The starting design was an 86-residue helical minibinder set against the catalytic domain of a dual specificity phosphatase from a viral metagenome.

Target: MSEEVEALIAPYRTRSRGPVYDPIARVFDRILLGPGGHMTPRFMRIYSVTHIANCADETACPLWAKRHLGSRYICMGADDTEQTEILRDFYPKFEAFMDMALREPHCRNVYVHCHAGMNRSATLAIAYVHRRFGIPMMKLIEAVARQRPCILTNTAFQRQLLEFASHPKT

Starting design: GMTKEEIVDKLLRKGWKDAKELIEKIGAESNLDAADDLLEEAADELIDDLEEEGIDPFDEEVQERILDFLMDVYEEIKEAIEKARQ

Backbone model:
């Protein structure tokens, strides 16, 4: 099942310079994906970041950014392991935050990150854009991997994305 | 009394003065790891002062001005580190 995702993105991965140097990806209008280590005030200005969805633990995002953003910041607290049920356990909370953020008239970009910007954040952002905007899952995965080739090395998360796409949601 | 804009301007000037003083006291020993701590302290003090004056620090226009302030503080920290290496 995840073999299809791996076959799709493995050619892009050969061009990766790693999670620090691979570009910030635009997953969709107003939705950016990258690592946590880039967050300075200058980064937030250059990328027009108004909201942050931290898909890892609190240490992935600097405290000044959390203080600055208040309710425009959320932390998922997800682990990046093959046993993590990231969409089952975290997608509803992530979806609620993203829906709220994108409704705000002053929302420019939501920065979706984890520590490395490879697995947790990529999985949640891709699932959200697929579900809410109807982009076919494999096309979306490829479009993001083309920009940020280091993504989705966790094959359990690859499988969870395909399962998520096959489930109708009410 | 003062307008909201005049109060914000006053508090930003105070925040800037306080941040520069702190950077000068620890500038020779500052590094990028310490920059987040300084930015947190600067943000906390400014946000607390704004709230004391009844100004919502999460109002979008105010947030933009706070980010400008934090950007300036961050650049001053970088300048202080570079100066110490001379």
């Amino acid at each position: 099942m995840s073999e299809e995702v791996e076959a799709l993105i493995a050619p892009y991965r050969t061009r990766s310079r790693g999670p620090v140097y691979d570009p910030i990806a635009r997953v969709f209008d107003r939705i950016l994906l990258g690592p946590g280590g880039h967050m300075t005030p200058r980064f937030m200005r250059i990328y027009s970041v108004t909201h942050i969805a931290n898909c890892a633990d609190e240490t992935a995002c600097p405290l000044w950014a959390k203080r600055h953003l208040g309710s425009r910041y959320i932390c998922m607290g997800a682990d990046d392991t093959e046993q993590t049920e990231i969409l089952r356990d975290f997608y509803p909370k992530f979806e609620a935050f993203m829906d709220m953020a994108l409704r705000e008239p002053h929302c420019r970009n939501v920065y979706v990150h984890c520590h490395a910007g490879m697995n947790r954040s990529a999985t949640l952002a891709i699932a959200y854009v697929h579900r809410r905007f109807g982009i076919p899952m494999m096309k979306l995965i490829e479009a993001v991997a083309r920009q940020r080739p280091c993504i989705l090395t966790n094959t359990a998360f690859q499988r969870q994305l395909l399962e998520f796409a096959s489930h109708p949601k009410t | 009394g003062m307008t909201k804009e005049e109060i914000v301007d006053k508090l930003l000037r105070k925040g800037w003065k306080d941040a520069k003083e702190l950077i000068e006291k620890i500038g020779a020993e500052s590094n990028l790891d310490a920059a987040d701590d300084l930015l947190e302290e600067a943000a906390d003090e400014l946000i607390d002062d704004l709230e004391e004056e009844g100004i919502d620090p999460f109002d979008e226009e105010v947030q933009e001005r706070i980010l400008d302030f934090l950007m300036d503080v961050y650049e001053e920290i970088k300048e202080a580190i570079e100066k110490a290496r001379q």

The binder's second and third helices, with the loop between them, formed the interface. Binder L39, L67, L70, M71 and Y74 gathered around target P41, with some reaching W64 and H68, while acidic side chains paired with target R45, R67 and R108. All structures and binding effects described here came from calculation rather than experiment.

## Candidate 1

D36N/M71L altered an aspartate resting on target W64 and a methionine against target P41 and R45. The candidate came out ahead in the prediction and became the baseline. N36 hydrogen-bonded to target W64 and reached P62, while L71 lay against target P41 and R42. The added bond or the leucine's fit may have helped.

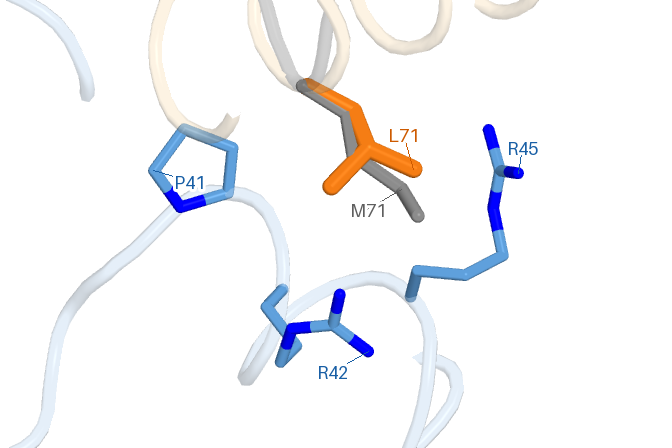
Binder M71L near target P41, R42 and R45, with the old side chain gray, the new one orange and target residues blue. Only one of the repeated predictions is pictured each time, with dashes for its possible hydrogen bonds; some don't hold up in repeat predictions, and the text doesn't count them.

## Candidate 2

In D44W/Y74E, the aspartate had formed a salt bridge with target R67 and the tyrosine had covered target T40, P41 and R42. This was a far poorer predicted binder. W44 touched the arginine without pairing with its charge, and E74 lost target T40 but bonded to the R42 backbone. Removing the aromatic cover was plausibly costly.

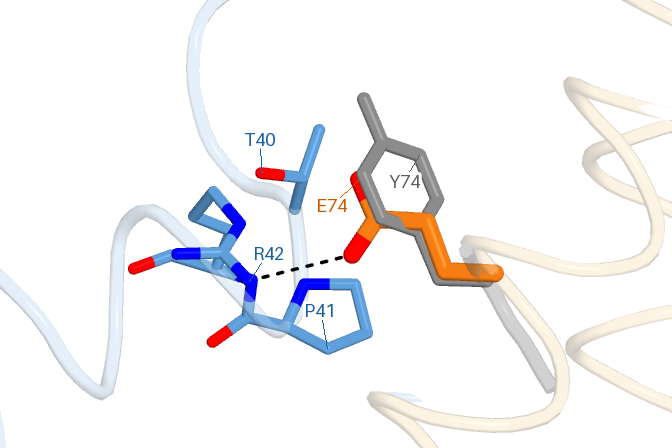
Binder Y74E near target T40, P41 and R42.

## Candidate 3

L39Q/E40Y/I47D/L67K replaced leucines flanking target P41, a glutamate on target L63 and an isoleucine on target R67. It fell far behind in the prediction, with no reliable placement on the target. Making three hydrophobic contacts polar or charged probably undermined the interface.

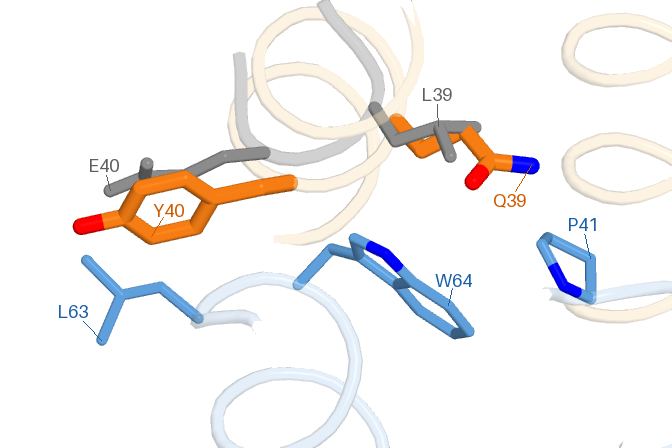
Binder E40Y and L39Q overlaid on the earlier pose, near target P41, L63 and W64.

## Candidate 4

E24K/L32Q/Q63A changed two residues lacking steady target contact and a glutamine hydrogen-bonded to target R72 and the H68 backbone. The result was a better predicted binder and replaced the baseline. Q32 grazed target T40, and A63 scarcely reached its former partners, but binder F58 and L67 now met target H68. The smaller alanine may have let its neighbours settle closer, although it was not tested alone.

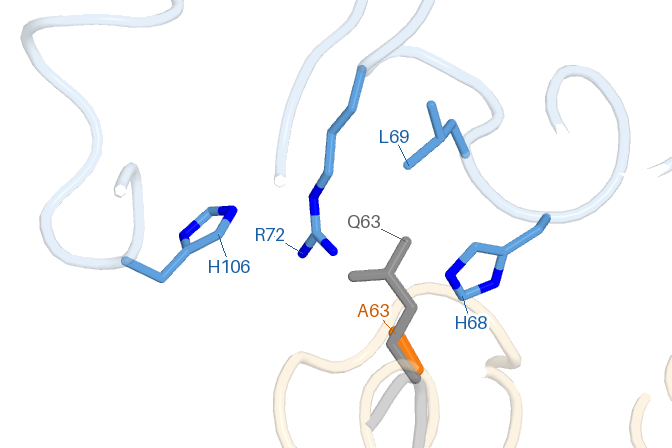
Binder Q63A near target H68, L69, R72 and H106.

## Candidate 5

N36S/A63E/L71E/Y74R altered the asparagine bonded to target W64, the alanine near target H68 and two residues covering target P41 and R42. The prediction put it far behind, and its position was uncertain. Charges on the previously uncharged cover over the proline were a likely cause.

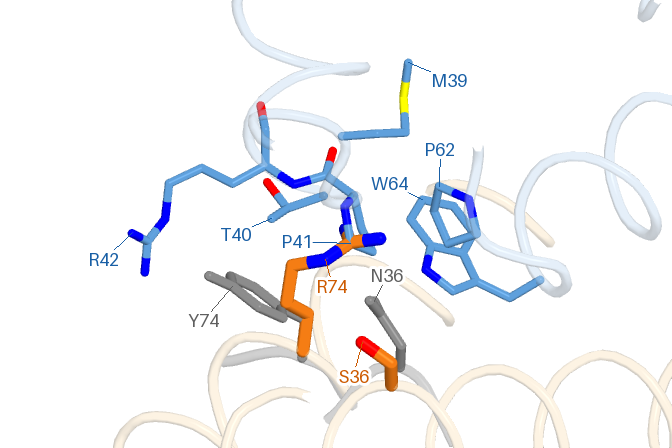
Binder Y74R and N36S overlaid on the earlier pose, near target T40, P41, R42, P62 and W64.

## Candidate 6

A63N/L67T/Y74W changed the same alanine and tyrosine, plus the leucine touching target P41, M44, R45 and H68. A much poorer predicted binder resulted. N63 hydrogen-bonded to target H68 and R72, but T67 retained only target H68, and W74 lost target R42. The new polar bonds apparently could not make up for lost packing.

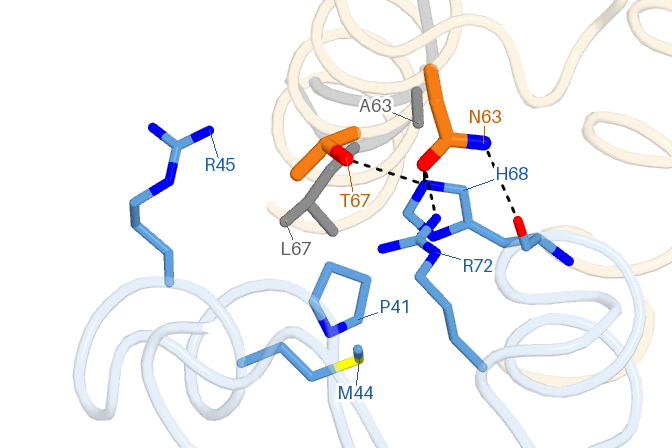
Binder L67T and A63N near target P41, M44, R45, H68 and R72.

## Candidate 7

D48S/E51R/E75L removed two salt bridges to target R67 and one to target R42. It came out behind in the prediction. None of the replacements held a steady contact. Binder E40 picked up target R67, but the loss of negative charge facing these arginines probably outweighed this.

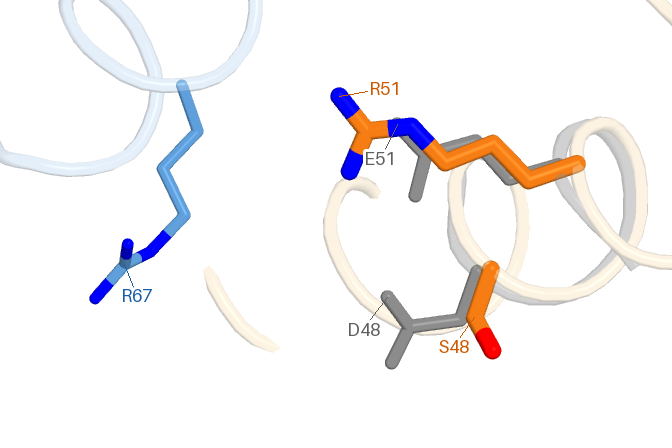
Binder D48S and E51R near target R67.

## Candidate 8

L39A/D44E/Y74R changed the leucine spanning target P41 and W64, an aspartate paired with target R67 and the tyrosine over target P41. This much poorer predicted binder had no dependable binding position. Since D44E preserved charge, the shortened side chain at 39 and the arginine facing target R42 were likelier causes.

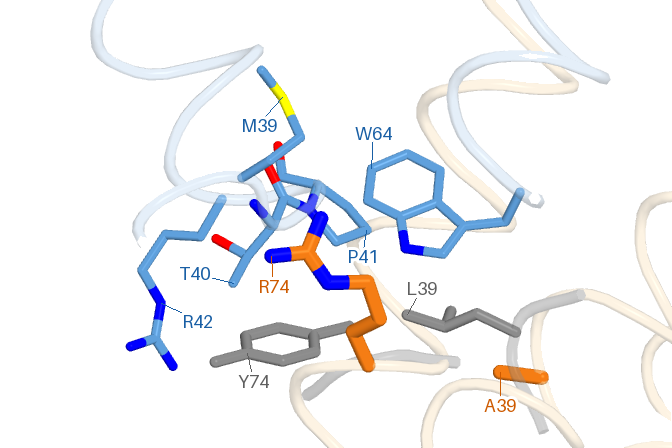
Binder Y74R and L39A overlaid on the earlier pose, near target T40, P41, R42 and W64.

## Candidate 9

In D44S/F58E/E60V/K78E, the aspartate had paired with target R67, the phenylalanine had lain along target H68 to G70, the glutamate had touched target H106, and the lysine had brushed target R42. The combination came out ahead in the prediction and was carried forward. E58 hydrogen-bonded to the side chain and backbone of target S71, and E78 formed a salt bridge with target R42. V60 kept the histidine contact, while S44 gave up its salt bridge. The new polar pairings may have supplied the gain.

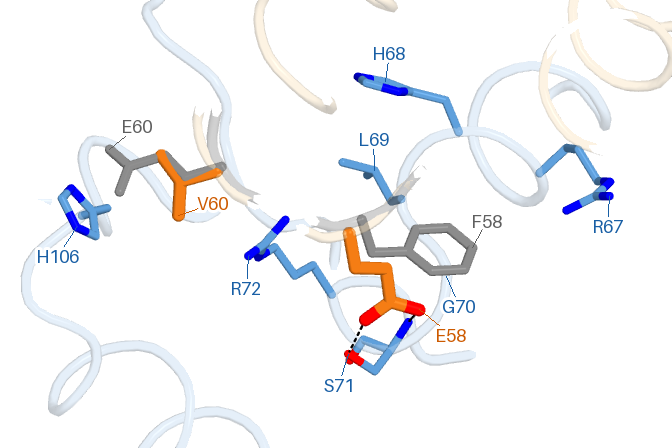
Binder F58E and E60V near target R67, H68, G70, S71, R72 and H106.

## Candidate 10

N36E/L39V/E51K/L71A altered two contacts with target W64, a salt bridge to target R67 and the leucine across target P41, R42 and R45. In the prediction it trailed by a wide margin. E36 lost the tryptophan, V39 lost the proline, K51 found no steady partner, and A71 kept only the proline. Smaller side chains probably left the central patch underfilled.

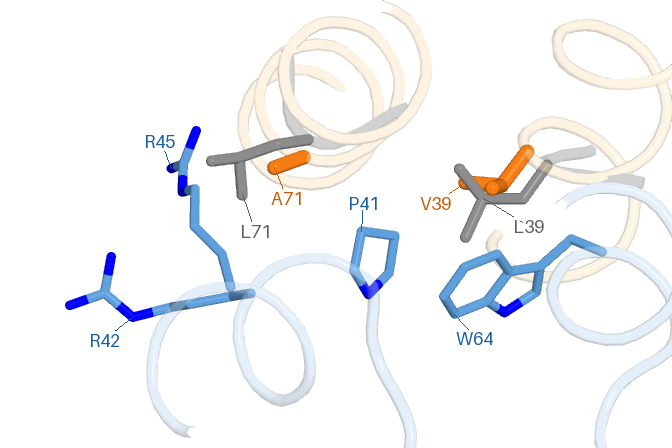
Binder L71A and L39V near target P41, R42, R45 and W64.

## Candidate 11

N36S/E64K/L67A replaced the asparagine on target W64, the glutamate paired with target R108 and the leucine reaching target P41 and M44. It was a poorer predicted binder. S36 and A67 made only glancing contacts, and K64 held no steady one. Any of these losses could have contributed.

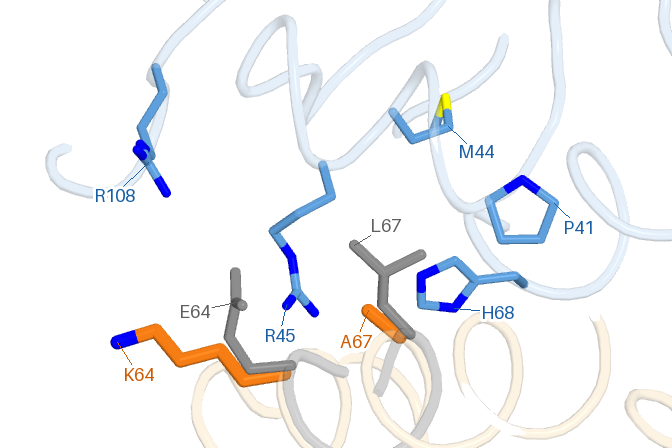
Binder L67A and E64K near target P41, M44, R45, H68 and R108.

## Candidate 12

E58P/L67W/E78Q changed the glutamates bonded to target S71 and R42, along with that same leucine. The candidate finished far behind in the prediction, without a well-defined pose. Tryptophan may have been too bulky, and proline lacks the backbone NH that other residues can offer the target.

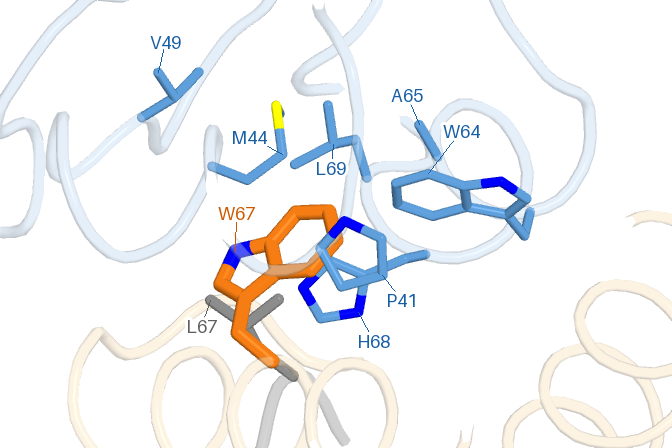
Binder L67W near target P41, M44, W64, H68 and L69.

## Candidate 13

N36F/E40Y/D48E altered the asparagine on target P62 and W64, the glutamate on target L63 and W64, and an aspartate paired with target R67. The prediction placed it about level, so the baseline stayed. F36 additionally reached target T40 and Y40 reached target R67, but binder E48 and E51 made no salt bridge to that arginine. Broader packing may have offset lost polar contacts.

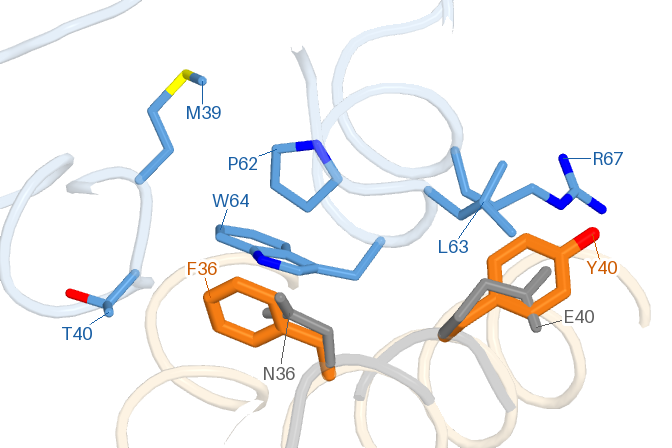
Binder N36F and E40Y near target T40, P62, L63, W64 and R67.

## Candidate 14

E58F/I66E/D68Y/L70N replaced the glutamate on target S71, an isoleucine on target H68, an aspartate paired with target R45 and a leucine touching target P41, W64 and H68. It proved a far poorer predicted binder and could not be placed reliably. Earlier baselines had tolerated F58, so suspicion fell on the other three, especially the polar replacements for hydrophobic residues.

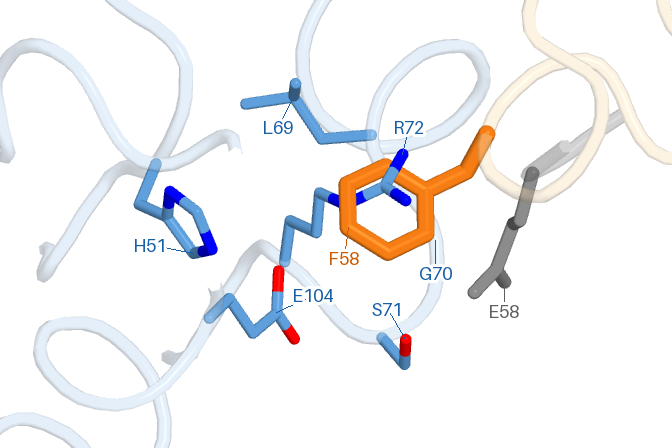
Binder E58F overlaid on the earlier pose, near target L69, G70, S71 and R72.

## Candidate 15

E64Y/L71P/E75H changed the glutamate paired with target R108, the leucine on target P41, R42 and R45, and a glutamate skimming target R42. It came out far behind in the prediction, its placement unresolved. Proline probably disrupted the binder's third helix.

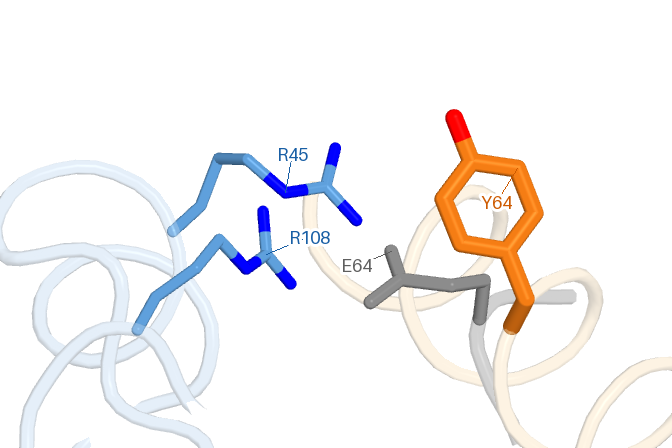
Binder E64Y overlaid on the earlier pose, near target R45 and R108.

## Candidate 16

E58H/A63E replaced the glutamate bonded to target S71 and the alanine beside target H68 and R72. As a predicted binder it was essentially unchanged, and the baseline was retained. H58 bonded to the target H68 backbone instead of S71, and E63 formed a salt bridge with target R72, while binder E51 lost target R67. These gains and losses may have cancelled.

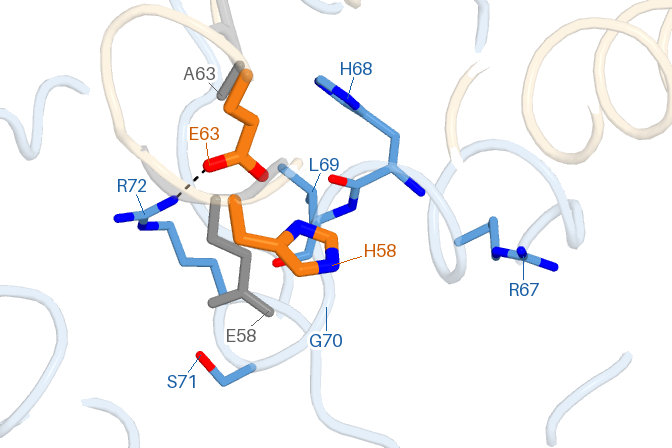
Binder E58H and A63E near target R67, H68, G70, S71 and R72.

## The resulting design

Candidate 9 was the best overall, a far better predicted binder than the start, with a confidently modelled interface. It carried E24K/L32Q/D36N/D44S/F58E/E60V/Q63A/M71L/K78E.

Final design: GMTKEEIVDKLLRKGWKDAKELIKKIGAESNQDAANDLLEEAASELIDDLEEEGIDPEDVEVAERILDFLLDVYEEIEEAIEKARQ

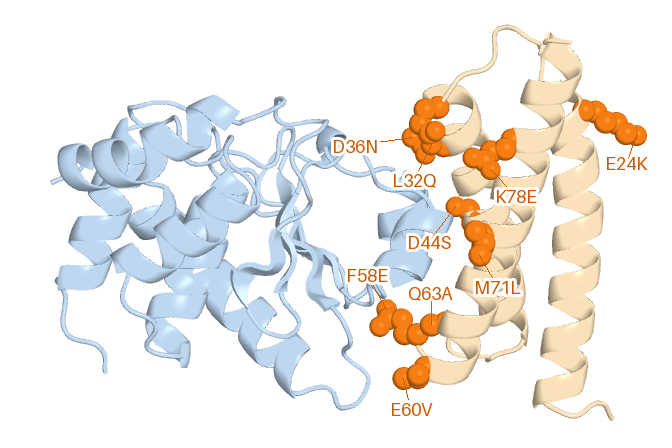
The final complex, with the target pale blue, the binder pale orange and side chains differing from the start as orange spheres.

Although mutations were always tested in groups, the predictions favored a hydrophobic centre over target P41, W64 and H68: leucines at binder 39, 67, 70 and 71, with I66 and Y74 alongside. Around it they favored acids at binder 48 and 51 for target R67, 64 for R108, 68 for R45 and 78 for R42.

The edges were more permissive. Binder 36 accommodated asparagine or phenylalanine against target W64, 58 glutamate or histidine along the target loop, and 63 alanine or glutamate, while 44 did not need its charge. The predictions argued against shrinking, enlarging or adding polarity to the central leucines, replacing Y74, putting proline in the third helix, or turning positive charge toward the target's arginines.